# A nanobody against a HicB-like antitoxin

The surface that the nanobody covered was mostly one face of a helix, with nonpolar side chains in the middle, polar and acidic ones alongside, and a short strand nearby. It belongs to a HicB-like antitoxin domain-containing protein from Bacteroidota. All structures and binding effects described here were computed, and none was measured.

Target sequence: MTITAIIEQGEDGWLVGQLKEFPAVIDQGKTVEELKQNLLAGLQFYLEVQADLTTQEYAGRTYTQESLVA

Starting nanobody: QVKLEESGGGSVQAGGSLRLSCAASGHTSDRVSMGWFRQVPGKEREGVARILLSDDLAWYADSVRDRFTISQDNAKNTVYLQMNSLKLEDTAIYYCTLLQISDDSNTPFYLVWGQGTQVTVSS

Co-folded model of the target and the binder:
């Protein structure tokens, strides 16, 4: 799966970016590389929180977990 | 618009303690998650700890488990990171983050980052 940043020129030399596949993830940076790193950190937090919410639905229940590799 | 104000950073000798604070101002949704990432210059940000505020449910990276504690003060819209038994490798810029969790499909999610606070651990 490819994750895509949509990047625009912002104010005062800043770049602004948003993840196409995860629109809630928005950030800024002075360079494309800095912006990409910031977006990836934001995505990590977003996904971790979504996983926490999913796991919480199973609180007090018996379940197993298996990792998938595509 | 939600803003994050970080404080509590500084320098400490190895084995010492620091307490970071992150205060959220502005209107937040009914449910939020807050957390801390850290970054050593030239490396990627790594997750340190996070908490689901409504559930008071915390998670910690393995490298800080049993040494760091994340907590909240609902009256002040503030989370704290108590850092004990600090090690040289804990030296980093610590960034607070907040994600609003919407239960309404018409309310946008959005992610907020603090500006970072320096923690320096020396021998």
């Amino acid at each position: 799966m490819t994750i895509t940043a949509i990047i625009e020129q912002g104010e005062d030399g800043w770049l602004v970016g948003q993840l196409k596949e995860f629109p809630a993830v928005i950030d800024q940076g002075k360079t494309v590389e800095e912006l990409k790193q910031n977006l990836l950190a934001g995505l990590q937090f977003y996904l971790e929180v979504q996983a926490d919410l999913t796991t919480q639905e199973y609180a007090g229940r018996t379940y197993t977990q298996e990792s998938l590799v595509a | 618009q939600v803003k994050l104000e970080e404080s509590g950073g500084g320098s400490v000798q190895a084995g010492g303690s620091l307490r970071l604070s992150c205060a959220a101002s502005g209107h937040t949704s009914d449910r939020v998650s807050m957390g801390w990432f850290r970054q050593v210059p030239g490396k990627e940000r790594e997750g340190v700890a996070r908490i689901l505020l409504s559930d008071d449910l915390a998670w910690y990276a393995d490298s800080v488990r049993d040494r760091f504690t994340i907590s909240q003060d609902n009256a002040k819209n503030t989370v704290y990171l108590q850092m004990n038994s600090l090690k040289l490798e804990d030296t980093a810029i610590y960034y607070c983050t907040l994600l609003q969790i919407s239960d309404d499909s018409n309310t946008p999610f959005y992610l907020v980052w603090g500006q970072g606070t320096q923690v320096t651990v020396s021998s």

Residues are numbered sequentially along each chain, not by an antibody scheme. The nanobody met the target with its three variable loops (CDR1, CDR2 and CDR3) and part of its framework. Each candidate was made from, and compared with, the best design so far, called the parent.

1. The first candidate changed the binder's leucine 111, in CDR3, to tyrosine. The leucine had rested against Gly42 and Phe45 of the target helix. Predicted binding stayed about the same, so the parent was kept. The candidate had no reliable pose, which left it unclear what the larger, more polar side chain touched.

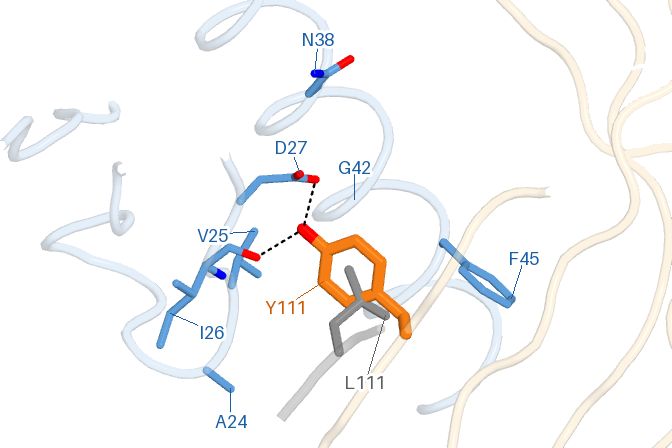
Leucine 111 to tyrosine near target Asp27, Gly42 and Phe45, with the old side chain gray, the new one orange and target residues blue. Only one of the repeated predictions is pictured each time, with dashes for its possible hydrogen bonds; the text goes by what most predictions agree on, which may be fewer bonds.

2. Also in CDR3, leucine 99 was changed to tryptophan. This leucine lay against the target's Phe45, Tyr46 and Val49, the nonpolar middle of the helix face. The mutation was predicted to weaken binding and was dropped. No dependable pose emerged, but a rigid double ring may have been too bulky for a space that leucine already filled.

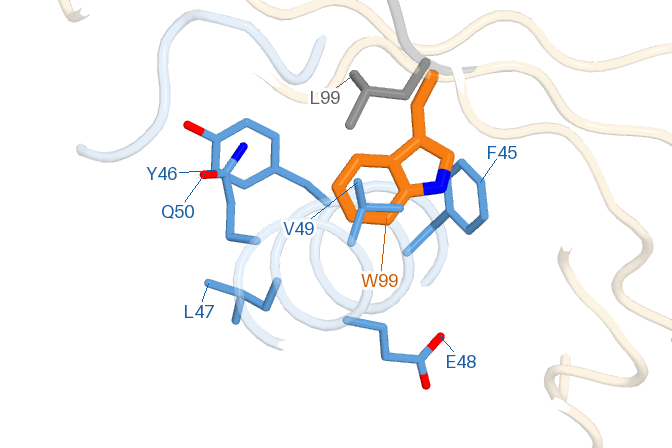
Leucine 99 to tryptophan, laid onto the parent's pose, with target Phe45, Tyr46 and Val49.

3. In CDR1, serine 33, which touched the target's Val49, became methionine. Binding was predicted to weaken, and the serine stayed. The complex could not be modelled with confidence. Although methionine is a reasonable chemical partner for valine, there was perhaps little room for its longer chain.

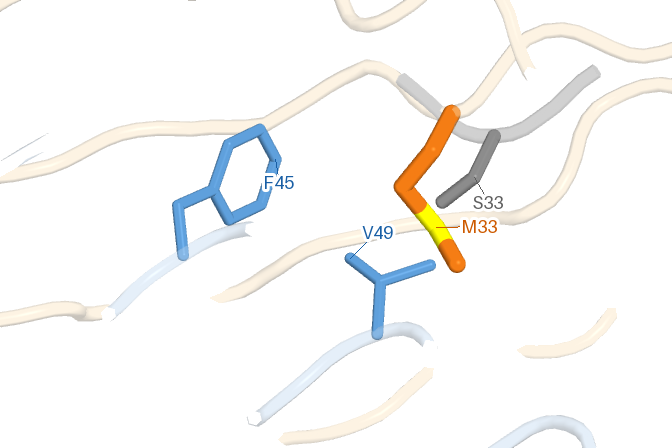
Serine 33 to methionine, with target Phe45 and Val49.

4. Threonine 97 in CDR3 was changed to isoleucine. The threonine had sat against the ring of the target's Phe45. This mutation was predicted to strengthen binding, and the candidate became the parent. Ile97 also contacted Phe45, while the binder's Leu111 lost touch with that ring. Both threonine and isoleucine branch at the beta carbon, so the likely benefit lay in replacing a hydroxyl with hydrocarbon beside a nonpolar surface.

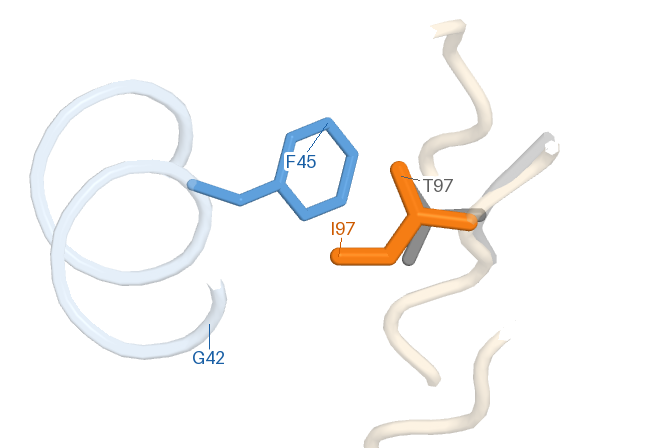
Threonine 97 to isoleucine, with target Gly42 and Phe45.

5. Serine 33 to methionine was tried again, now with Ile97 present and the serine still beside the target's Val49. This time the mutation was predicted to weaken binding greatly, and it was again discarded. The pose was once more uncertain. Losses in two backgrounds suggested that the position suited a small side chain.

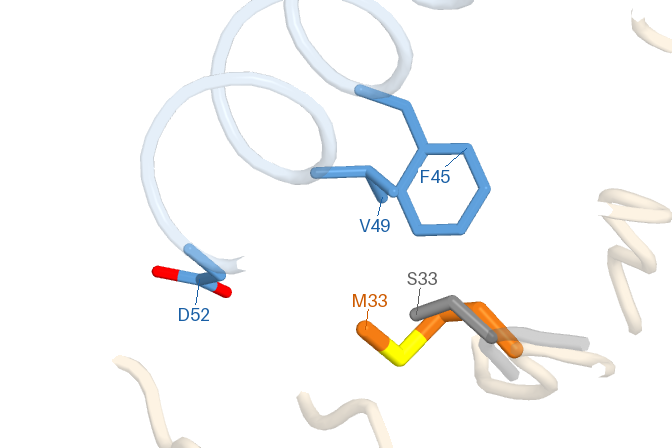
Serine 33 to methionine in the Ile97 background, with target Phe45, Val49 and Asp52.

6. The next mutation was aspartate 55 to glutamine, in CDR2. The aspartate only grazed Gln56, at the far end of the target's helical patch. Predicted binding weakened sharply, so the parent remained. No trustworthy pose was found, and so slight a contact did not explain the size of the loss. The negative charge may have mattered, either to the loop's shape or to the interface.

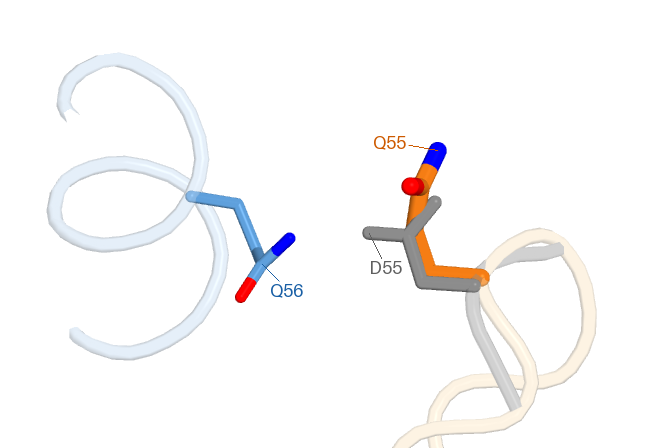
Aspartate 55 to glutamine, laid onto the parent's pose, with target Gln56.

7. Arginine 50, in CDR2, was changed to asparagine. The arginine lay along the target's Phe45 and Glu48 and formed salt bridges with both Glu48 and Asp52. The mutation was predicted to weaken binding severely and was not kept. The candidate could not be placed reliably on the target. Being short and neutral, asparagine could presumably neither reach the two carboxylates nor balance their charge.

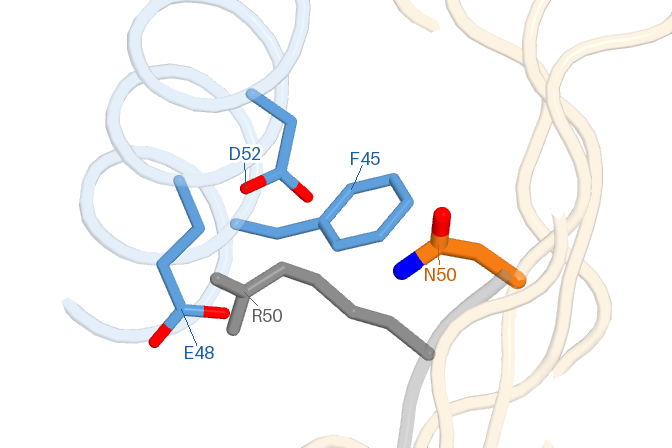
Arginine 50 to asparagine, with target Phe45, Glu48 and Asp52.

8. Glycine 35, at the end of CDR1, was changed to arginine. The glycine made only a glancing contact with the target's Phe45. Much weaker binding was predicted, and glycine was retained. There was no convincing pose to inspect. The absence of a side chain here probably left space for the Phe45 ring, which a long, charged residue would have crowded.

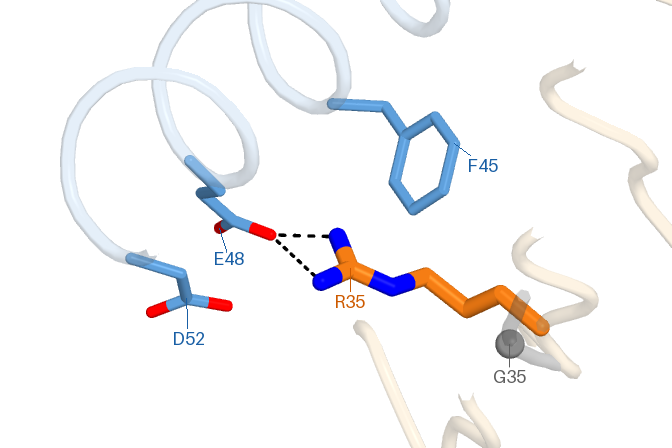
Glycine 35 to arginine, with target Phe45, Glu48 and Asp52.

9. In CDR2, leucine 52 became valine. In the parent, this leucine leaned on the target's Asp52 and Leu53. Shortening it was predicted to weaken binding, so the mutation was set aside. The pose was uncertain, but valine may have kept the nonpolar character without reaching far enough toward Leu53.

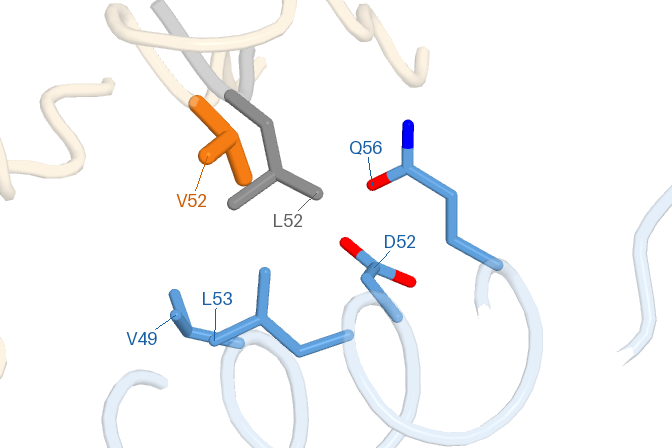
Leucine 52 to valine, with target Val49, Asp52, Leu53 and Gln56.

10. Isoleucine 97, the CDR3 residue against the target's Phe45, was changed to valine. The prediction left binding essentially unchanged, and the parent kept its isoleucine. Val97 still touched Phe45. Valine has nearly the shape of threonine without the hydroxyl, so the tie suggested that nonpolar character mattered more here than isoleucine's extra carbon.

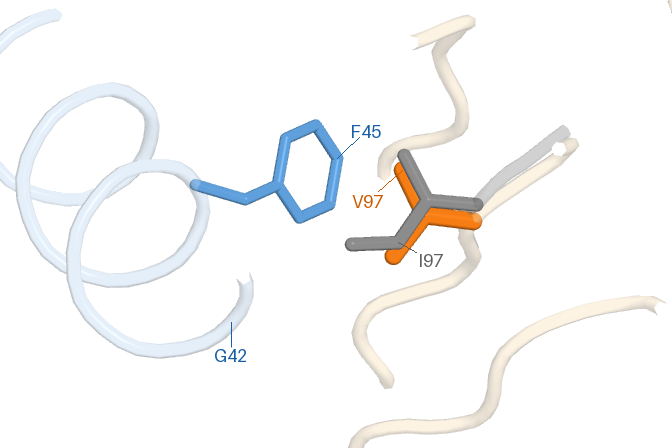
Isoleucine 97 to valine, with target Gly42 and Phe45.

11. Leucine 111 to tyrosine was revisited with Ile97 in place. In this parent, the leucine touched only the target's Gly42. The mutation was predicted to strengthen binding and was carried forward. Tyr111 kept the Gly42 contact, reached Val25 and Asp27, and formed hydrogen bonds with Asp27 and the backbone of Ile26. It thus spanned the target's helix and strand, which probably accounted for the gain. The same mutation had made no clear difference beside Thr97, so its value apparently depended on that neighbor, perhaps because Ile97 steadied the complex.

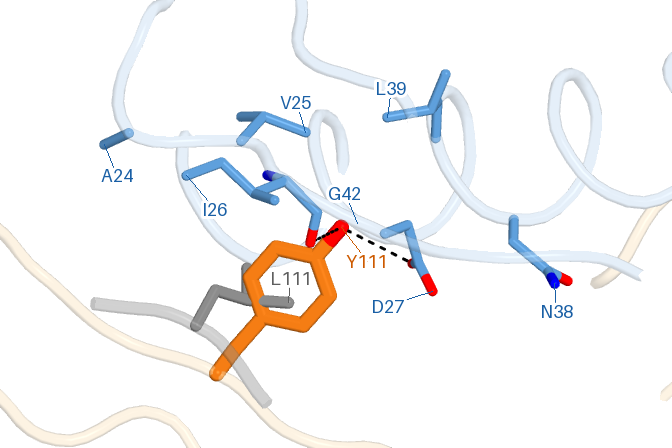
Leucine 111 to tyrosine in the Ile97 background, with target Val25, Ile26, Asp27 and Gly42.

12. This candidate combined aspartate 55 to glutamate in CDR2 with threonine 107 to valine in CDR3. Asp55 had just brushed the target's Gln56, and Thr107 had no persistent contact with the target. Together the mutations were predicted to strengthen binding, and both passed into the new parent. Glu55 rested against Gln56, Val107 still made no lasting contact, and the binder's Ile101 lost its contact with the target's Val49. Glutamate offered extra reach while keeping the charge that glutamine had lacked, and valine may have influenced the shape of CDR3. Neither was tested alone, so the gain could not be assigned to either.

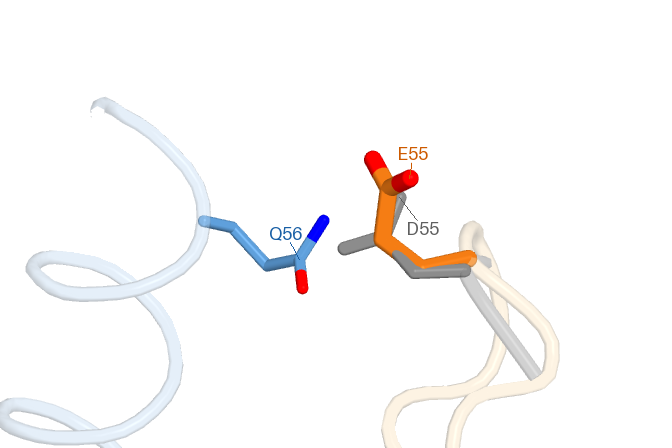
Aspartate 55 to glutamate, from the candidate that also carried threonine 107 to valine, with target Gln56.

13. Tyrosine 111 was changed to phenylalanine, removing only its hydroxyl. The tyrosine had touched the target's Val25, Asp27 and Gly42 and hydrogen-bonded to Asp27 and the Ile26 backbone. Binding was predicted to weaken greatly, and tyrosine stayed. Phe111 contacted only Gly42, as leucine had before it. An aromatic ring alone was evidently not enough, and the hydroxyl seemed to be what held this residue to the strand.

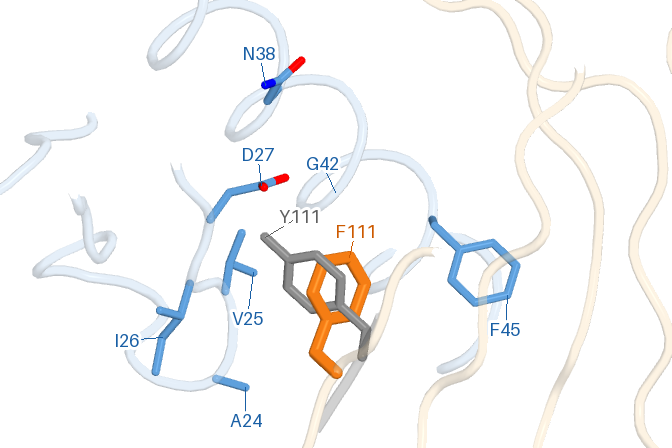
Tyrosine 111 to phenylalanine, with target Val25, Ile26, Asp27 and Gly42.

14. Isoleucine 97, still against the target's Phe45, was returned to threonine. The reversal was predicted to weaken binding by a wide margin and was rejected. Even with Tyr111 present, the pose became unreliable. This fitted the idea that a hydroxyl was poorly accommodated beside Phe45, and that Tyr111 relied on a nonpolar residue at position 97.

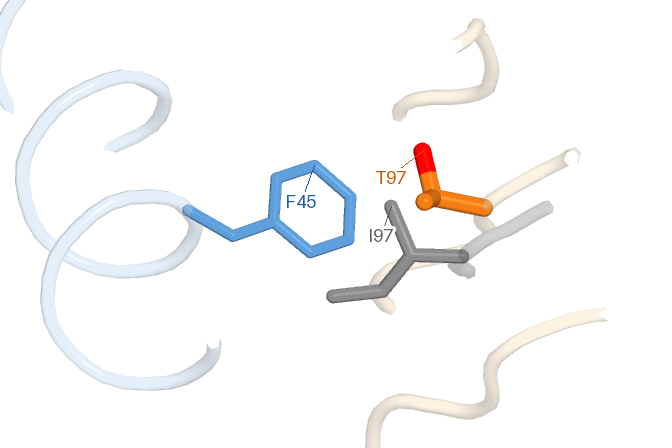
Isoleucine 97 to threonine, with target Phe45.

15. Leucine 52, the CDR2 residue lying on the target's Asp52 and Leu53, was changed to tyrosine. A large weakening of binding was predicted, so leucine remained. The model did not settle on a credible pose. With the smaller valine also disfavored, this site appeared to select for leucine's size and shape.

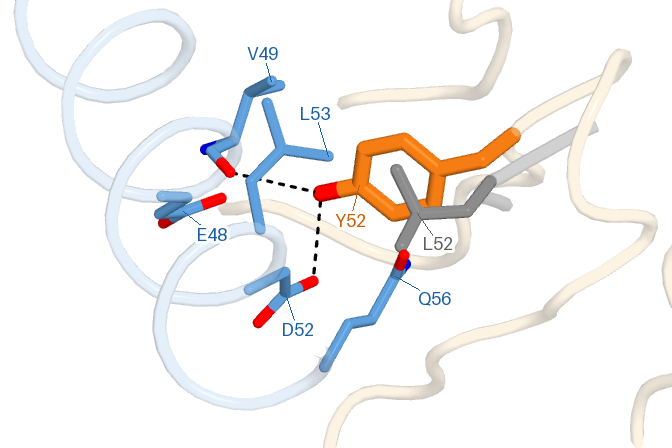
Leucine 52 to tyrosine, with target Val49, Asp52, Leu53 and Gln56.

16. Arginine 50 was changed to lysine, preserving the positive charge. The arginine had contacted the target's Phe45 and Glu48 and paired with both Glu48 and Asp52. This mutation was predicted to weaken binding markedly and was not adopted. Lys50 touched Phe45, Glu48 and Val49 and kept the salt bridge to Asp52, but lost the one to Glu48. Arginine's broad guanidinium group could probably span the two carboxylates in a way that neither lysine nor asparagine could.

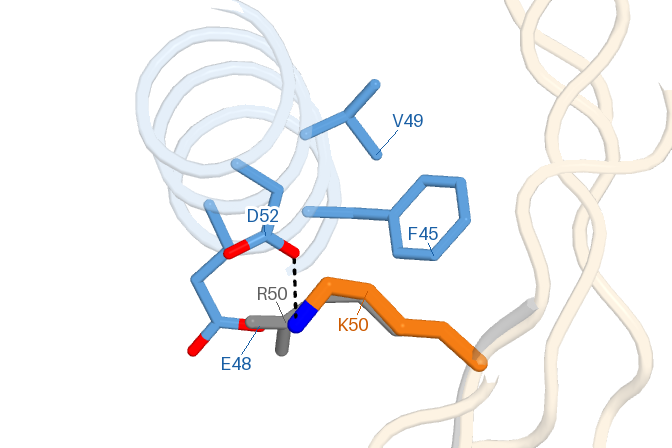
Arginine 50 to lysine, with target Phe45, Glu48, Val49 and Asp52.

The best design was candidate 12, which carried aspartate 55 to glutamate, threonine 97 to isoleucine, threonine 107 to valine and leucine 111 to tyrosine. It was predicted to bind far more strongly than the starting nanobody, and its interface was modelled with confidence.

Final nanobody: QVKLEESGGGSVQAGGSLRLSCAASGHTSDRVSMGWFRQVPGKEREGVARILLSEDLAWYADSVRDRFTISQDNAKNTVYLQMNSLKLEDTAIYYCILLQISDDSNVPFYYVWGQGTQVTVSS

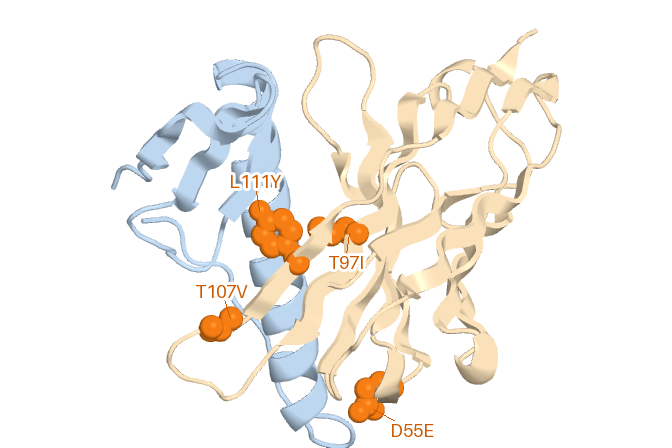
The whole final complex, with the target pale blue, the binder pale orange and the side chains that differ from the start as orange spheres.

For this target, the predictions favored nonpolar cover of modest size over Phe45, Tyr46 and Val49, supplied by isoleucine or valine at binder position 97 and leucine at 99. Along the helix, they favored arginine at 50 to bridge the target's Glu48 and Asp52, and leucine at 52 against its Leu53. At the strand, they favored tyrosine at 111, hydrogen-bonded to the target's Ile26 backbone and Asp27, provided position 97 was nonpolar. Glutamate at 55 and valine at 107 were supported only as a pair. The binder's framework residues Phe37, Gln39, Arg45 and Trp113 also contacted the target but were never varied.

The predictions disfavored added bulk at binder positions 33, 35 and 99, threonine at 97, glutamine at 55, and either shrinking or enlarging Leu52. They also argued against conservative-looking swaps that gave up a specific polar bond, as lysine did at 50 and phenylalanine at 111.